User: What chemical problem does this site on the Bacillus antiterminator Q family protein pose for a minibinder?

Target: METRRYTGDEAASDLIIDLKEAIRLAKLTDKQRDVLQLHYVFGYKQREIGAQLGIERSVVSRHLLAAEKKITKVYAHWSKLDRIGGYSI

Starting binder: PSQEQRDILLVLVEMNRALNEAFRIEDPKEIAEVIRRRLERLARRHPDSPTIKREVAEIVEEVDELENSREALILFILRYRIRVVFSQ

This is the structural model for those sequences.
Amino acid sequence: METRRYTGDEAASDLIIDLKEAIRLAKLTDKQRDVLQLHYVFGYKQREIGAQLGIERSVVSRHLLAAEKKITKVYAHWSKLDRIGGYSI
Amino acid sequence: PSQEQRDILLVLVEMNRALNEAFRIEDPKEIAEVIRRRLERLARRHPDSPTIKREVAEIVEEVDELENSREALILFILRYRIRVVFSQ
């Protein structure tokens, strides 16, 4: 089985570009960006992130959730703009 | 990449596609049905994959718990899009 990259290169590139733009427009705080990166890019669990940053796991959870909600709002905004086009995406 | 990694990627792709549909759906139970249908179909296409079977079961279980909240479902699915991007 080939990797997904071969059959969806342009679609995958669009997803990467869109997420990077959504993160930029989300205006994450430095802490939110750090927690998001440690969790998703480096694969650390929330407890490990807390130990690394010297904060409680519950604070890590709040930063991560806040970051995710901010990103979701950008995608929700883009979805509302697309409805004027009158077609399924 | 291992077979497990390839199979996990298939699940991530289906979840990412489900997100596009989810933004156009107001009823969270309808969003939940979109996810279930996509993942159950994926599992049927890969009957010999314990990885896909496990991942689908875990996702469906969580979706069942979240199916009354559109915001919670959208957030849950978004995490998979983030994982797809960073699996590159």

Expert: Its helices mix greasy and aromatic side chains with charged ones, so a binder must bury nonpolar surface without stranding polar groups away from water. All structures and outcomes here are computed, not measured. Each variant is compared with the template, the best design so far.

User: The starting binder has no reliable pose, so its R79, in helix 4, has no assignable partner. How does R79N fare?

Expert: Predicted binding is impaired. The pose stays uncertain, so contacts cannot explain it.

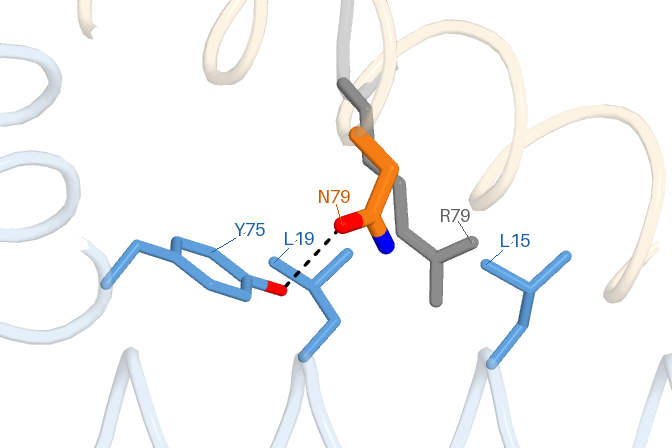
R79N near target L15, L19 and Y75, with the old binder overlaid on the new pose; old side chains are gray, new ones orange and target residues blue. Here and below, any dashes link polar atoms that lie close in one sampled model; the text counts only contacts that most of the models share.

User: Does R79H, at that same position, make the binder stickier?

Expert: No, it is predicted to be less sticky, again without a dependable pose. Both replacements give up a positive charge, which may matter. R79 stays.

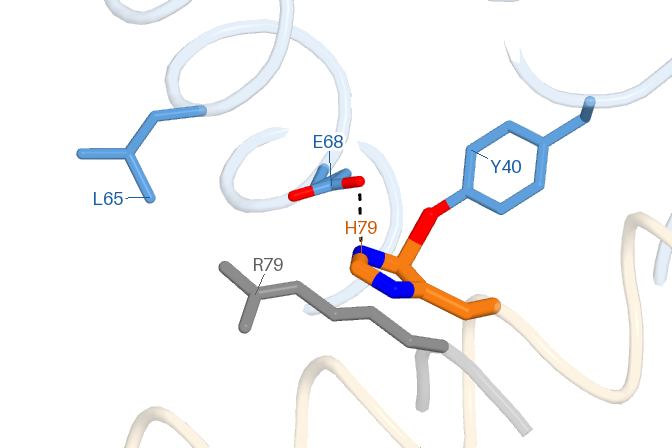
R79H with target Y40, L65 and E68.

User: Binder F86, in helix 4, also lacks known contacts. Does F86N help or hurt?

Expert: It hurts in the prediction. No clear pose emerges, though exchanging a ring for an amide plausibly removes useful nonpolar surface.

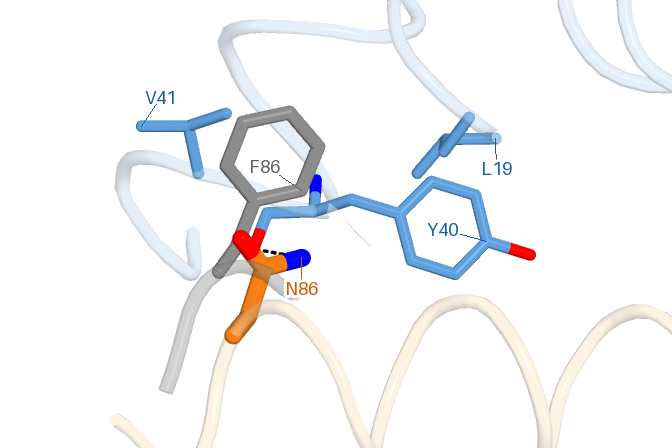
F86N with target L19, Y40 and V41.

User: Does R83K, at another helix 4 position with no assigned partner, improve recognition?

Expert: Yes, predicted recognition improves greatly, and this becomes the template. A credible pose appears, but K83 only grazes target Y40, too little to explain the gain.

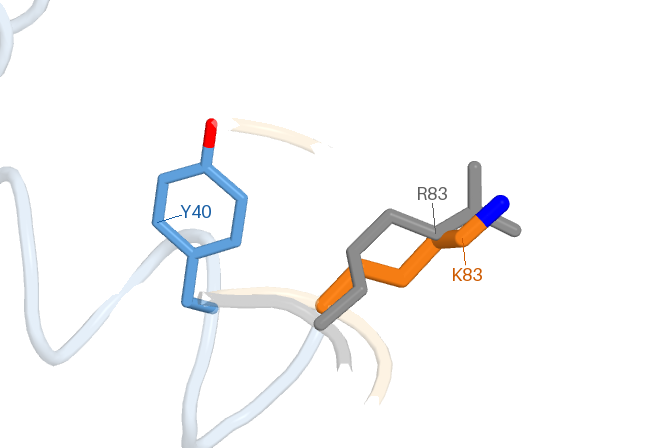
R83K with target Y40.

User: Binder L12, in helix 1, rests on target L15. What is the outcome of L12E?

Expert: Modelled binding is severely impaired. Glutamate keeps no stable target contact, probably because a carboxylate is a poor partner for leucine.

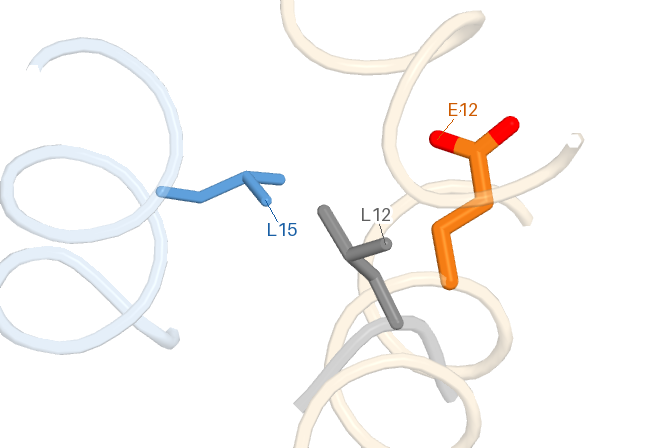
L12E with target L15.

User: Binder F23, in helix 1, touches target Y75, A76 and S79, while L78, in helix 4, touches target E68, I71, T72 and Y75. Is F23Y/L78H stickier?

Expert: No, far less sticky by prediction. Y23 loses target Y75, and H78 loses E68 and I71. Binder L75 also leaves target E68, and I82 leaves target L19. Added polarity may disrupt the packing, but neither replacement can be blamed alone.

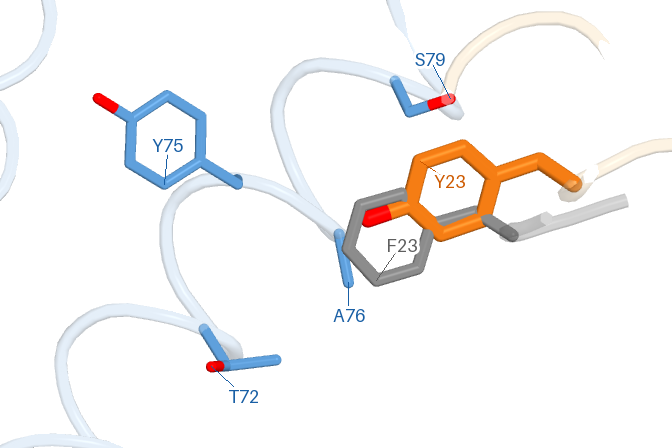
F23Y with target T72, Y75, A76 and S79.

User: Binder N20, in helix 1, brushes target S79, and I82, in helix 4, meets target L19 and Y40. Does N20F/I82L help or hurt?

Expert: It helps greatly in the model, and both replacements enter the template. F20 lies against target Y75, W78 and S79, while L82 keeps isoleucine's partners. Binder R81 gains target L19, and L78 loses target T72. The new aromatic packing is an appealing explanation, though the two changes are not separated.

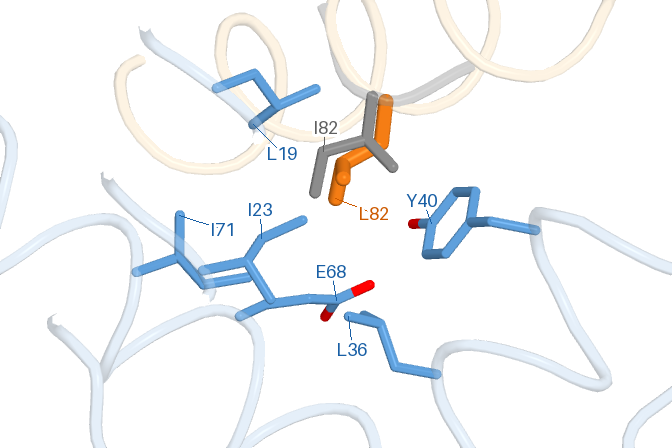
I82L with target L19, I23, L36, Y40, E68 and I71.

User: Binder N16, in helix 1, contacts target L15, and L75, in helix 4, contacts target E68. Does N16V/L75K improve recognition?

Expert: No, predicted recognition worsens sharply, and the pose becomes unreliable. Lysine might seem a match for glutamate, but leucine may be supplying packing that it cannot replace. Valine, a weaker helix former, could also be responsible.

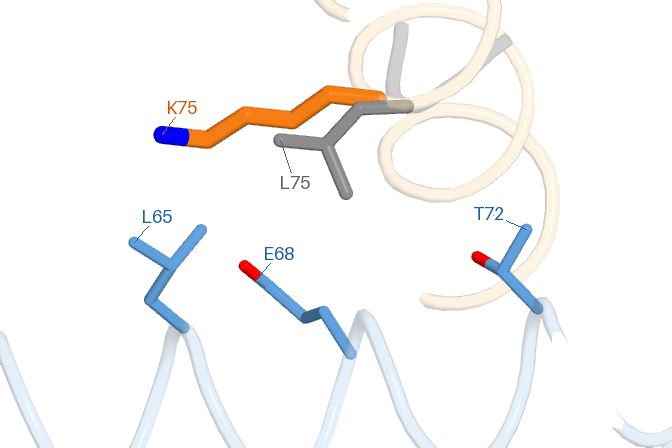
L75K, overlaid on the earlier design's pose, with target L65, E68 and T72.

User: Binder F20 covers target Y75, W78 and S79, and F23 now covers target T72, Y75, A76 and S79. Characterise F20K/F23M.

Expert: Predicted binding is impaired. K20 has no lasting contact, and M23 only skims target Y75, A76 and S79. Binder L19 and L78 lose target Y75, while I74 and L78 gain target T72. Removing both rings probably leaves this patch poorly covered.

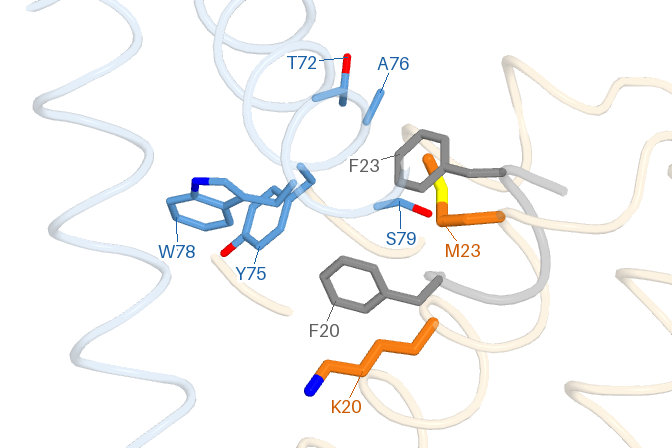
F20K/F23M with target T72, Y75, A76, W78 and S79.

User: Does F23H alone, at that same patch, make the binder stickier?

Expert: No, it is computed to be much less sticky. H23 retains only target Y75 and A76. Binder L78 loses target Y75 and R81 loses target L19. Binder I74 and L78 gain target T72, and F20 gains a backbone hydrogen bond with target S79, without compensating. A smaller, more polar ring seems a poor substitute here.

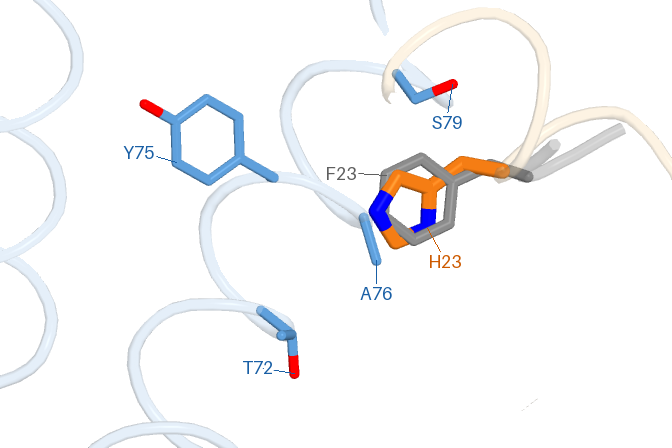
F23H with target T72, Y75, A76 and S79.

User: Binder L19, in helix 1, touches target Y75, and L78 touches target E68, I71 and Y75. Does L19K/L78F help or hurt?

Expert: It hurts badly in the prediction, leaving no trustworthy pose. A charge beside the tyrosine, crowding by the new ring, or both could be the cause.

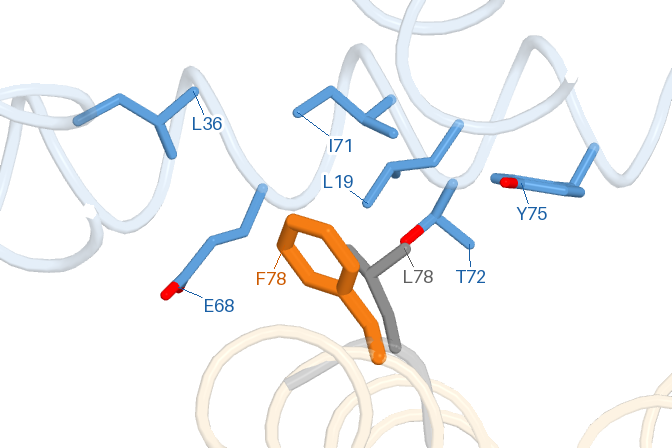
L78F, overlaid on the earlier design's pose, with target L19, L36, E68, I71, T72 and Y75.

User: Binder L82 sits against target L19 and Y40. Does L82F improve recognition?

Expert: No, modelled recognition worsens. Yet F82 keeps both partners and adds target L36 and I71, while binder L78 gains target T72. The contacts do not explain the loss; perhaps the ring fits less comfortably than a branched aliphatic chain.

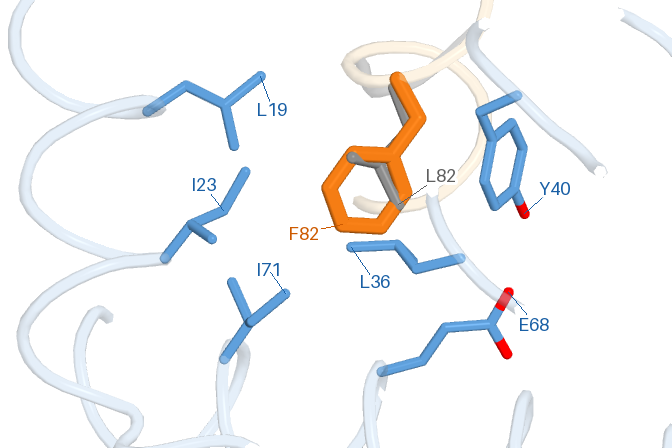
L82F with target L19, I23, L36, Y40, E68 and I71.

User: Binder F86 now nestles against target L19, I23, Y40 and V41. What does F86L do?

Expert: Predicted binding is essentially unchanged, so the template keeps F86. Leucine holds all those partners except V41, suggesting that nonpolar bulk matters more here than aromaticity.

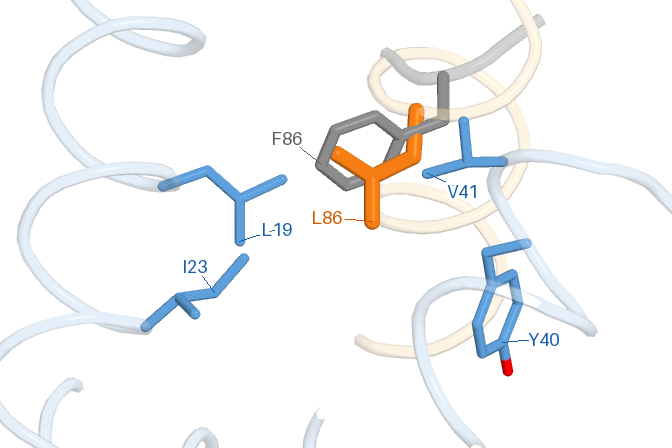
F86L with target L19, I23, Y40 and V41.

User: Does F86R, facing those same residues, make the binder stickier?

Expert: No, the prediction is far less sticky. R86 makes only glancing contact with target Y40, V41 and G43. Binder R81 loses target L19, and V85 loses target I16. This greasy patch apparently disfavors polar side chains, consistent with F86N.

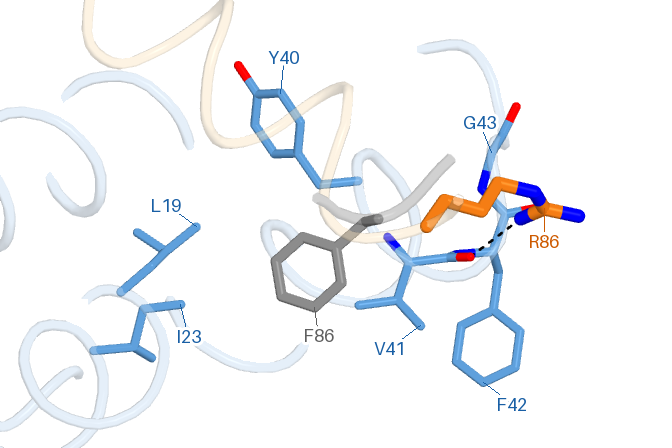
F86R with target L19, I23, Y40, V41, F42 and G43.

User: Binder N68 lies in a loop with no persistent target contact. Does N68D help or hurt?

Expert: Neither, by prediction, and N68 stays. Aspartate also finds no partner, so its charge probably remains in water.

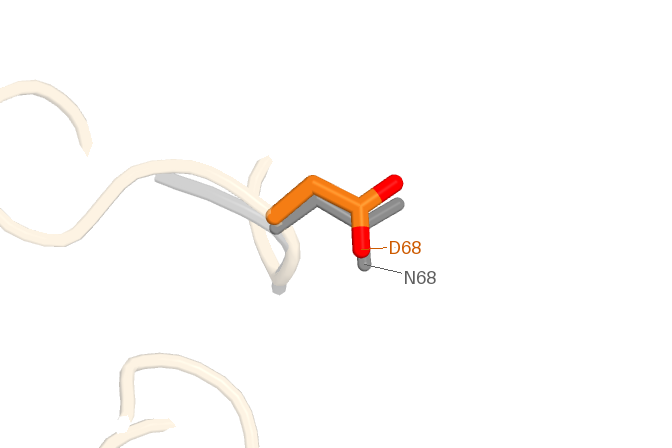
N68D, with no target residue close enough to draw.

User: Binder N16 still touches target L15, and L75 target E68. Does N16M/L75Q improve recognition?

Expert: No, computed recognition is much worse, with no settled pose. Methionine suits helices and glutamine is neutral, so helix preference and charge are unlikely to be the whole story for this pair. Both variants remove asparagine and make position 75 polar, and either change could matter.

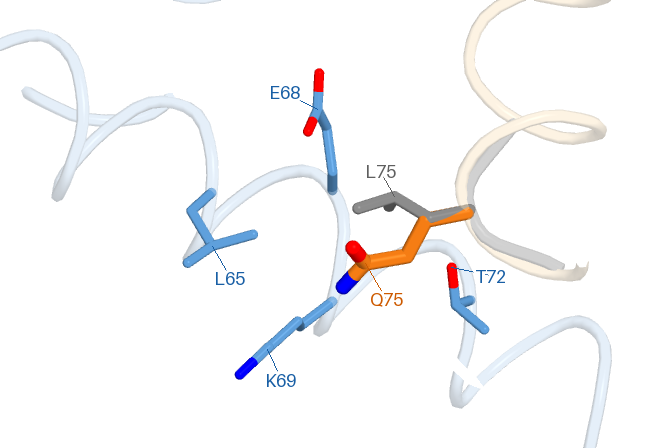
L75Q with target L65, E68, K69 and T72.

User: Binder R6, in helix 1, lightly touches target D9. Characterise R6K.

Expert: Predicted binding is about the same, and R6 is retained. Lysine makes the same faint contact, presumably offering an equivalent positive charge.

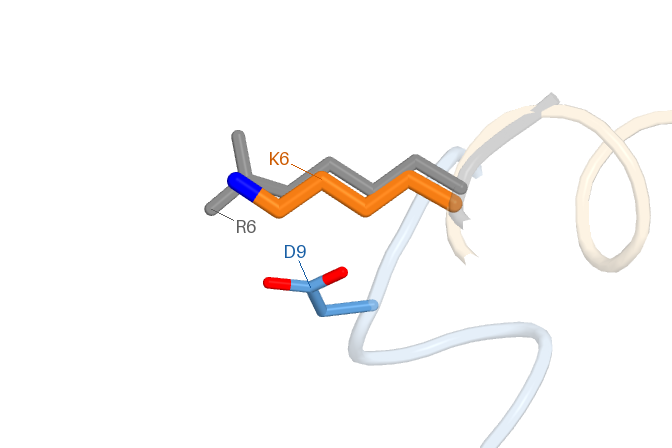
R6K with target D9.

User: Binder R81, in helix 4, leans on target L19 and Y75. Does R81L make the binder stickier?

Expert: Yes, it is predicted to be stickier and becomes the template. L81 only brushes those residues, but binder I74 and L78 gain target T72. Those gains also appear in poorer variants, so removing a charge beside nonpolar surface may be the better explanation.

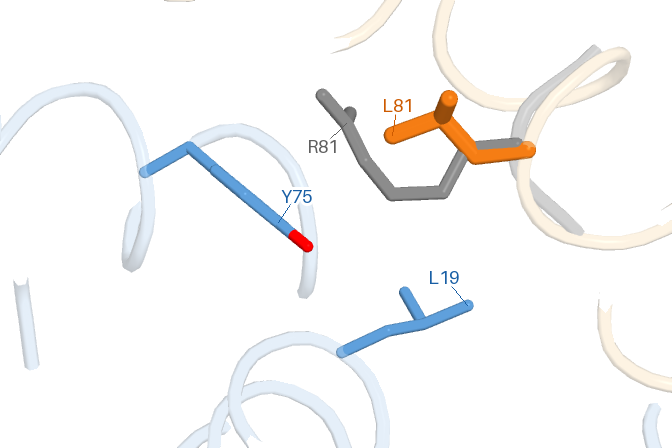
R81L with target L19 and Y75.

User: Which design is best overall?

Expert: The one carrying N20F/R81L/I82L/R83K, predicted to bind far better than the start, with a confidently modelled interface.

Final binder: PSQEQRDILLVLVEMNRALFEAFRIEDPKEIAEVIRRRLERLARRHPDSPTIKREVAEIVEEVDELENSREALILFILRYLLKVVFSQ

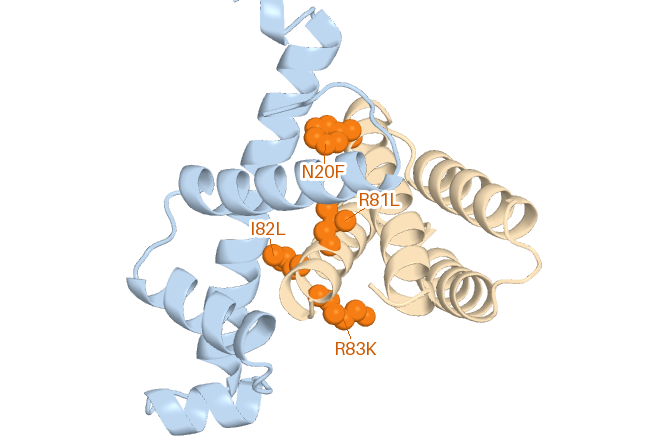
The final complex, with the target pale blue, the binder pale orange and side chains that differ from the start as orange spheres.

User: What does this target want from a binder?

Expert: The predictions favor nonpolar packing from two helices. In binder helix 1, L12 meets target L15, while L19, F20 and F23 gather around target Y75, with F20 reaching W78. Phenylalanine is the preferred residue tried at 20 and 23, though only 23 is tested alone.

In binder helix 4, they favor leucine at 78 against target I71 and T72, leucine over phenylalanine at 82 against target L19 and Y40, and phenylalanine or leucine at 86 against target I23 and Y40. Leucine at 81 and lysine at 83 each beat arginine, for less clear reasons. Binder N16, L19, L75 and L78 are worth keeping, although they change only in pairs.

Modelled salt bridges join binder R6 to target D9, E71 to target K69, and R79 to target E68. Position 6 tolerates lysine, and loop position 68 tolerates aspartate. The predictions disfavor charge at binder positions 12 and 86, histidine at 23, and extra bulk at 82, even when it touches more of the target.